A tryptophan sits in a loop at one edge of this site on the phage tail terminator protein from Alteromonadales. Beside it runs a helix that mixes acidic, small polar and aliphatic side chains, and beyond the helix lies a short strand. The binder was a nanobody, altered one swap at a time. The structures and the effects on binding all came from a structure prediction model, so they are best read as plausible guesses and not as measurements.

The target sequence was: MNYLALGELLISRLTDITEFIDVLSGEQLSKVTEENLSTPAAHVVYLGDAIDKTAQGGVISKIKQRWMVVIAVQTFDSRDAQQEAGELMGKVFEQLQGWKPAPEFTNLHRESAGTPPLYKNGYGYFPLLFTTHMTIKGKRT

The starting nanobody was: QVQLVETGGGLVQPGGSLRLSCTASGFTFSRRVMTWYRQAPGKQRELVAVIYYSGRYTNYTDSVRGRFTISRDNTKNMVYLQMNSLKPEDTAVYYCNVYQSSSWGQGTQVTVSS

This is the structural model for those sequences.
């Protein structure tokens, strides 16, 4: 089982939004500089998990995973950057809210991102938080 | 426009092998999770195999696990399904697609004689 398989599923799903020039992983986001960022873009970032419940002496865990989609747009060439970001956010919500990625995951739920948009060096970054649950079963032996 | 062309189907005896190919165009293939589905007469289309865009992770429906192998070539925009130890119940039209997409090609017929 690939515990982070949702990352590739998210990138594949968001590629349906043709307005994005690129859809990138979180590792790629950490390597991006303003000189090599093509926009509009979406970045898929794993933010960690939380343990909701355990059962059977800890053999079974119900896990909540947190995934962020960061929408990046240029701000220096258009007075419509906020409108562009808003339209892209709507398309992302349509694709992901309530989406069942694969049998091992529950439907995605949108949650408040907990961070505001970031504006830096002619770019705007708009974070969107999604969560899903899965059940992990350990081996005693 | 999305286009998916499946080839390699045919008539084969039980225990035989076939290799299906899928040529994809009109989308960013190298970033898509790709699948093979099949549809037997009078039945709903069912997922057979999935391959993630890195090519390192695959999954299969239970009835084909160990007999079928999905693979891809991102430089050629192609997906493959190697089908070994074929059984009459594998008779179906086989389709490739982007995972959970509603855009379908014509498929390729696989018939396993009983």
């Amino acid at each position: 089982m690939n515990y982070l398989a949702l990352g590739e599923l998210l990138i594949s799903r968001l590629t349906d939004i043709t307005e994005f020039i690129d859809v990138l992983s979180g590792e790629q986001l950490s390597k991006v500089t303003e000189e090599n960022l093509s926009t509009p873009a979406a970045h898929v970032v794993y933010l960690g998990d939380a343990i909701d419940k355990t059962a059977q002496g800890g053999v079974i865990s119900k896990i909540k995973q947190r995934w962020m989609v960061v929408i990046a747009v240029q701000t220096f060439d258009s007075r419509d950057a906020q409108q562009e970001a808003g339209e892209l956010m709507g398309k992302v919500f349509e694709q992901l809210q309530g989406w069942k990625p694969a049998p091992e995951f529950t439907n995605l739920h949108r949650e408040s991102a907990g961070t505001p948009p970031l504006y830096k060096n002619g770019y705007g970054y708009f974070p969107l938080l999604f969560t899903t649950h899965m059940t992990i079963k350990g081996k005693r032996t | 426009q999305v286009q998916l062309v499946e080839t390699g189907g045919g008539l084969v005896q039980p225990g035989g092998s076939l290799r299906l190919s899928c040529t994809a165009s009109g989308f960013t293939f190298s970033r898509r999770v790709m699948t093979w589905y099949r549809q037997a007469p009078g039945k709903q289309r069912e997922l057979v195999a999935v391959i993630y865009y890195s090519g390192r992770y695959t999954n299969y429906t239970d009835s084909v696990r160990g007999r079928f192998t999905i693979s891809r070539d991102n430089t050629k925009n192609m997906v493959y399904l190697q089908m070994n130890s074929l059984k009459p119940e594998d008779t179906a039209v086989y389709y490739c697609n982007v995972y959970q997409s509603s855009s379908w090609g014509q498929g390729t017929q696989v018939t396993v004689s009983s």

Residues are numbered sequentially along each chain, without an antibody numbering scheme. In the starting model, the nanobody's CDR1 lay across the target helix around S12 and reached the strand, where binder R31 formed a salt bridge with target D22 and a hydrogen bond to the backbone of V23. CDR2 covered the early part of the helix, with binder Y52 against target A5, E8 and L9. CDR3 faced the loop carrying the tryptophan, target W99, and the binder's Y99 rested on target L9 and P101.

The first mutant carried S54D in CDR2. The serine had been hydrogen bonded to target E8 through both its backbone and its hydroxyl. The swap was predicted to impair binding. The model could not place this nanobody with confidence, so there were no new contacts to inspect, but an aspartate here would probably be repelled by E8 and could not replace the hydroxyl as a donor.

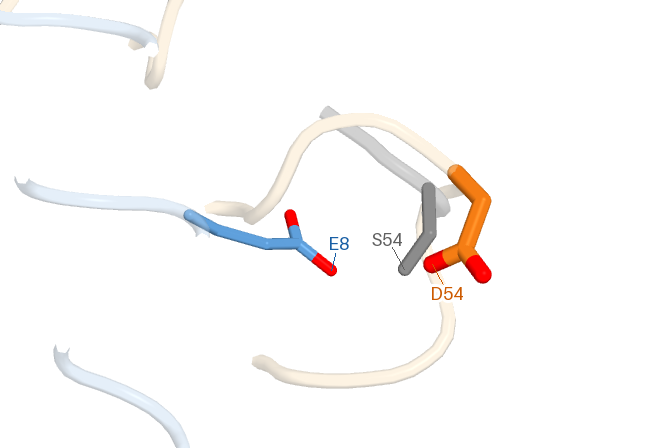
S54D laid onto the earlier pose, with the old side chain in gray, the new one in orange and target E8 in blue. Dashes in these pictures mark polar contacts in a single prediction; the text counts only contacts that most of the models share.

Y53D, again made from the starting design, changed the neighboring residue. That tyrosine lay against target E8 and I11, with its backbone hydrogen bonded to E8. The prediction was for impaired binding, and no reliable pose emerged. Aspartate offers little nonpolar surface to an isoleucine and brings a negative charge close to a glutamate, and either could have been responsible.

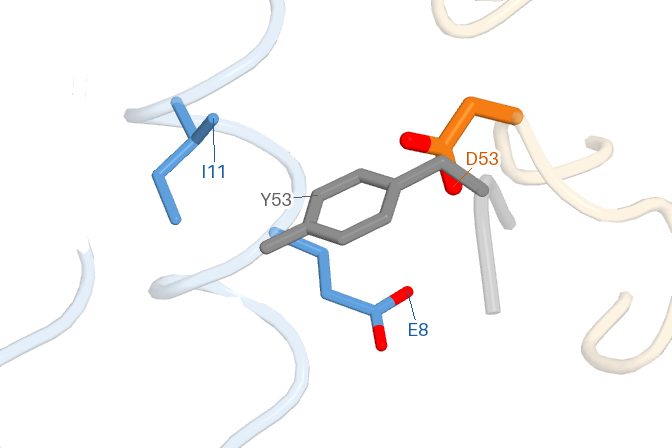
Y53D beside target E8 and I11.

Y53R put the opposite charge in place of the same tyrosine, over target E8 and I11. This too was predicted to impair binding. A salt bridge to E8 might seem available on paper, but the docking was too uncertain to show one. With both charges faring poorly, the likelier reading was that this spot, partly formed by I11, preferred an uncharged side chain.

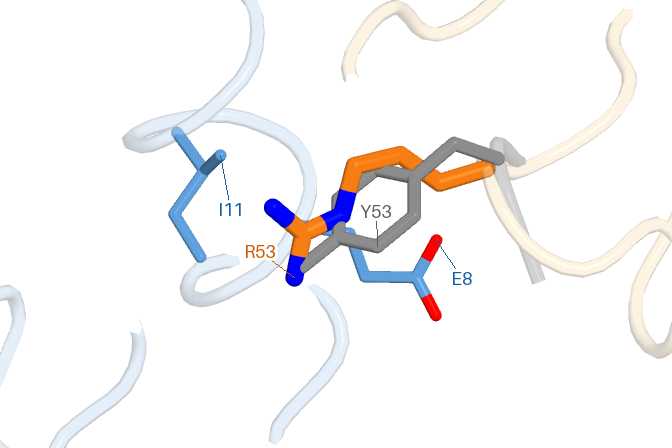
Y53R superimposed on the earlier pose, with target E8 and I11.

In CDR3, Q100I replaced a glutamine that leaned on target W99 and made hydrogen bonds to that tryptophan and to the backbone of target K100. Modelled binding was impaired, and the complex had no well-defined arrangement. Isoleucine could in principle sit against an indole ring, but its side chain cannot hydrogen bond, which suggested that the amide was the useful part of the glutamine.

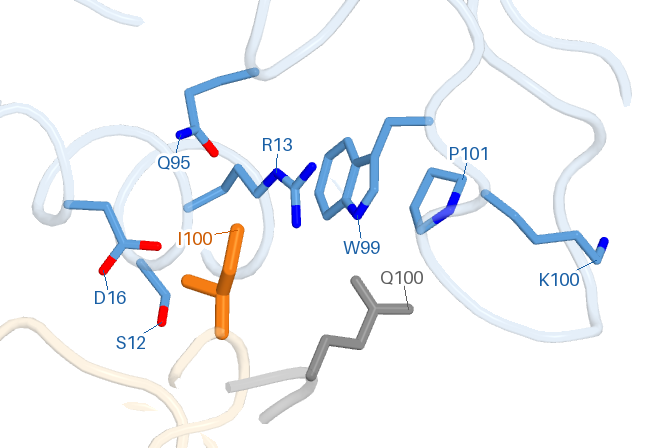
Q100I laid onto the earlier pose, among target residues including W99, K100 and P101.

V33I added a single carbon to a CDR1 valine that sat against target L9 and S12 and made a backbone hydrogen bond to S12. The swap was predicted to impair binding, and it left no trustworthy pose. Where the binder's main chain comes close enough to bond to the helix, there may be little room for a longer side chain.

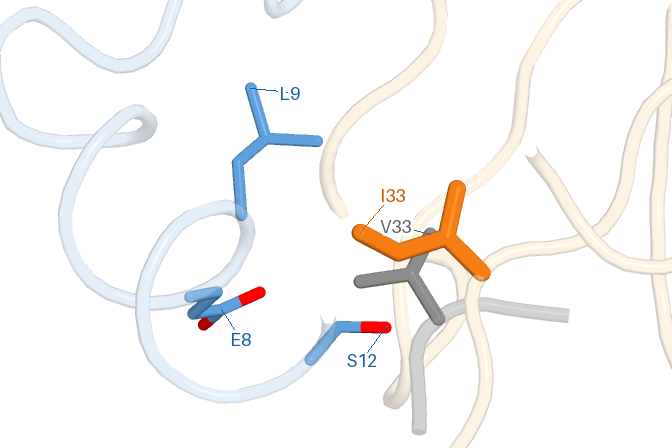
V33I next to target E8, L9 and S12.

Y53H returned to the CDR2 tyrosine covering target E8 and I11 and gave it a smaller, more polar ring. Predicted binding was essentially unchanged, so the starting design remained the running best. The histidine kept the packing and the backbone hydrogen bond, and added hydrogen bonds to the side chain and backbone of E8. Binder S54, however, lost its own bonds to that glutamate. The gains and losses may simply have cancelled.

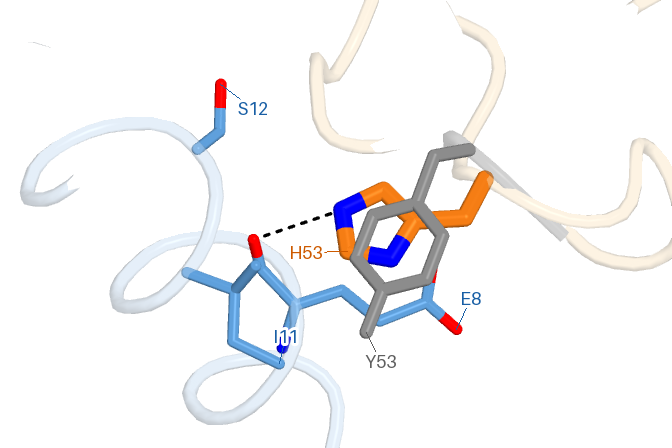
Y53H with target E8, I11 and S12.

The next mutant, V98N, altered a CDR3 valine that only grazed target S12. It was predicted to impair binding, and the model did not settle on a placement. So slight a contact does not explain the result. The valine may have helped support the nanobody's own loops in a way that a polar asparagine could not.

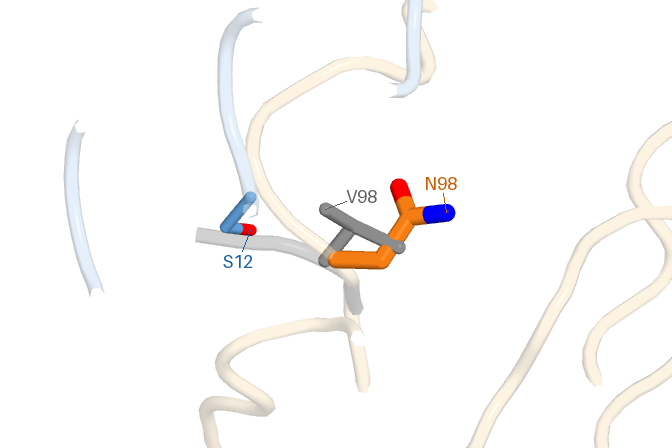
V98N overlaid on the earlier pose near target S12.

R32E reversed a charge in CDR1. The arginine had formed a salt bridge with target D16, lain along T15 and donated a hydrogen bond to the backbone of S12. Binding was computed to be impaired, with no dependable structure for the complex. A glutamate would presumably face D16 with a like charge, and its side chain has no donor to offer the S12 carbonyl.

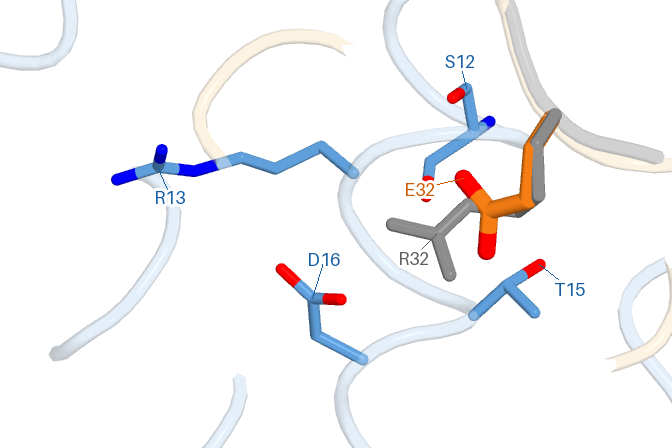
R32E laid onto the earlier pose, with target S12, R13, T15 and D16.

V33Y put an aromatic ring where the binder's valine met target L9 and S12. The model predicted impaired binding and could not dock the mutant convincingly. Taken with the isoleucine result, this pointed to a space against the helix too tight for anything much larger than valine.

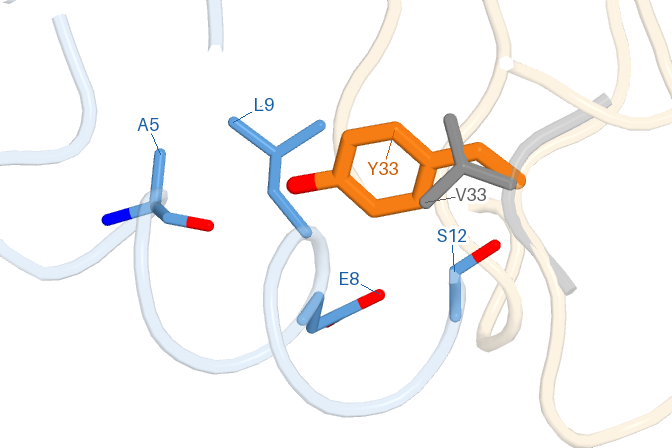
V33Y superimposed on the earlier pose, facing target A5, E8, L9 and S12.

T28K changed a CDR1 threonine at the rim of the interface, where it just brushed target T15. This swap was predicted to improve binding, and the mutant became the running best. The lysine lay against T15 and reached the backbone of target I21 with a hydrogen bond. Length probably mattered, since the methylenes could cover T15 while the amine found a carbonyl beyond the reach of threonine.

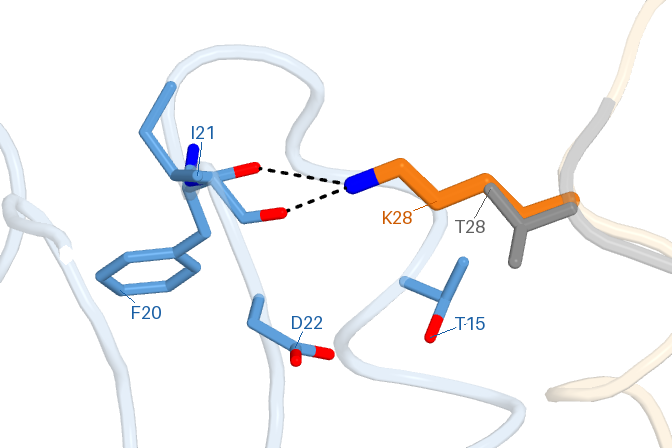
T28K with target T15, F20, I21 and D22.

With K28 in place, Y57Q exchanged a CDR2 tyrosine that rested on target N2. Predicted binding improved, and this swap was also carried forward. The glutamine made a hydrogen bond to N2. Two amides can pair as donor and acceptor, which plausibly suited this polar spot near the target's N terminus better than contact with a bulky ring.

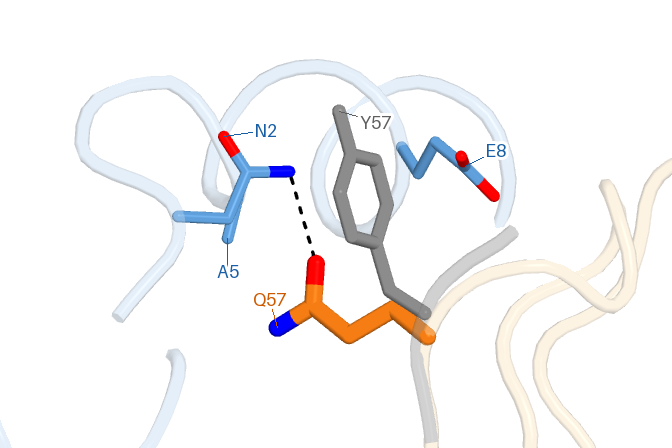
Y57Q near target N2, A5 and E8.

V33G, made on that double mutant, removed the side chain from the valine that touched target L9 and S12 and bonded to S12 through its backbone. It was predicted to impair binding severely. The glycine made only glancing contact with S12, and the changes spread along the loop: binder R32 lost its hydrogen bonds to S12, and binder K28 lost its bond to target I21. Binder R31 picked up contacts with target S12 and T15, and binder Q57 with target A5, but these evidently did not compensate. Valine seemed to fill the space and hold CDR1 in register, with both larger and smaller residues fitting less well.

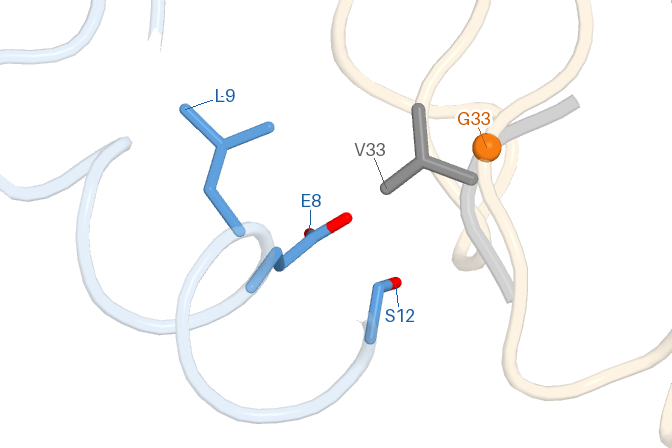
V33G opposite target E8, L9 and S12.

R32P came next. In the running best, this arginine hydrogen bonded to both the backbone and the side chain of target S12, lay against S12 and T15, and paired with D16. The prediction was a large impairment of binding, without a credible pose. Proline could supply none of the arginine's polar contacts, and its ring may also have distorted the backbone beside binder V33. Like the glutamate tried earlier, it took away the positive partner for D16.

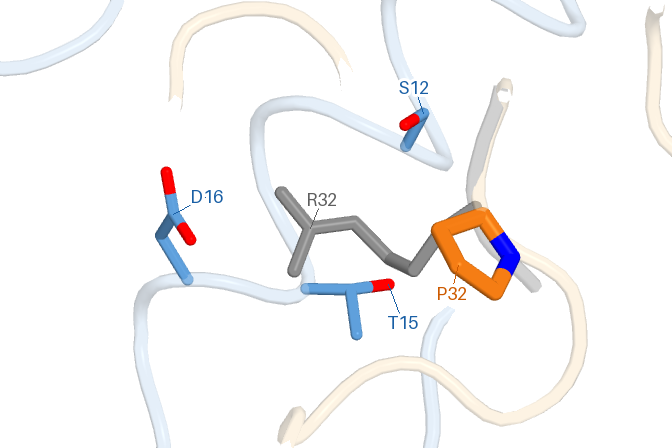
R32P laid onto the earlier pose, with target S12, T15 and D16.

Y53L put an aliphatic side chain in place of the CDR2 tyrosine, which still lay on target E8 and I11 with its backbone bonded to E8. The swap was predicted to improve binding greatly, and it joined K28 and Q57 in the running best. Leucine kept the same contacts. Elsewhere, binder R31 settled against target I11 and T15, while binder S54 lost its hydrogen bonds to E8. A compact nonpolar residue may have fitted I11 better than the rings or the charged side chains did, and left room for R31 to close in, although the contacts only partly account for so large a gain.

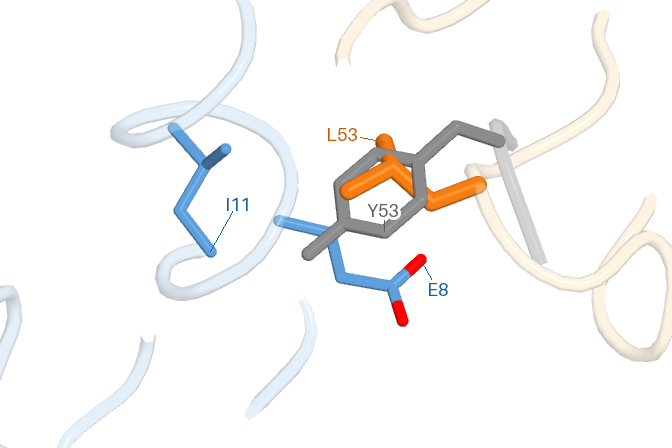
Y53L against target E8 and I11.

Q100I was then tried on this new background, where the binder's glutamine still hydrogen bonded to target W99 and the backbone of K100. This time it was predicted to impair binding severely, and again the model gave no reliable placement. The swaps in CDR1 and CDR2 had apparently not made the polar contacts of CDR3 dispensable.

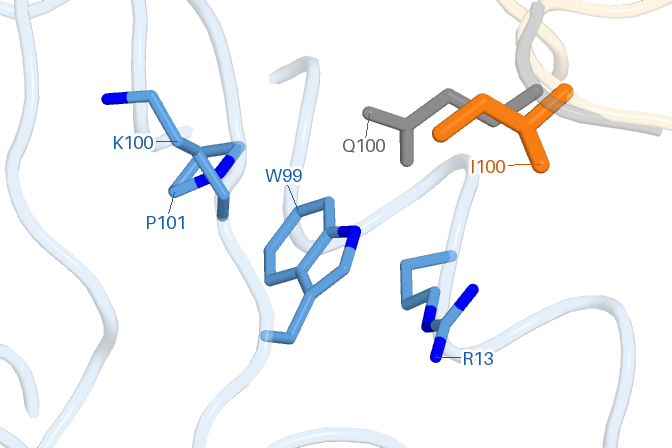
Q100I overlaid on the pose of the running best, with target R13, W99, K100 and P101.

The best design overall combined T28K, Y57Q and Y53L. It was predicted to bind far better than the starting nanobody, and its interface was modelled with confidence.

Its sequence was: QVQLVETGGGLVQPGGSLRLSCTASGFKFSRRVMTWYRQAPGKQRELVAVIYLSGRQTNYTDSVRGRFTISRDNTKNMVYLQMNSLKPEDTAVYYCNVYQSSSWGQGTQVTVSS

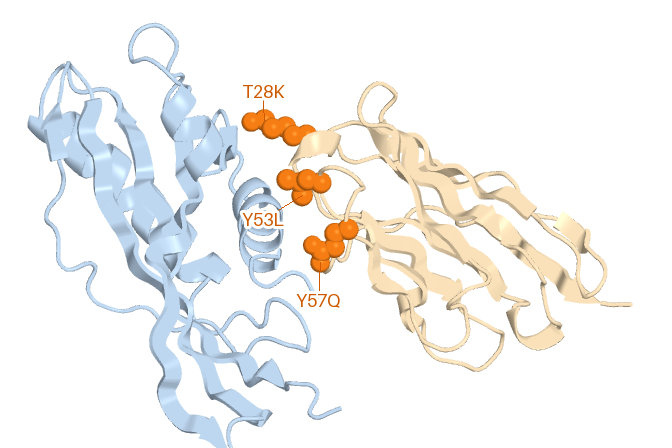
The final complex, with the target in pale blue, the nanobody in pale orange and the side chains from T28K, Y53L and Y57Q as orange spheres.

Taken together, the predictions favored a binder that met this target's acidic helix and strand with a basic CDR1. Binder R32 paired with target D16 and bonded to S12, binder R31 paired with target D22, and a lysine at binder position 28 reached the backbone of target I21. Against the helix they favored nonpolar side chains of the right size, with valine at binder position 33 over target S12 and leucine at 53 over target E8 and I11. At the edges they favored amides, with binder Q57 bonding to target N2 and binder Q100 to target W99 and the K100 backbone. The binder's Y52 and Y99 covered target L9, although they, like R31, were never swapped, so their importance rested on the modelled contacts alone.

The predictions disfavored acidic residues at binder positions 32, 53 and 54, close to the target's own carboxylates, as well as arginine at 53 and proline at 32. They also went against enlarging or removing the side chain of binder V33, putting asparagine in place of binder V98, and trading the hydrogen bonds of binder Q100 for a purely hydrophobic side chain.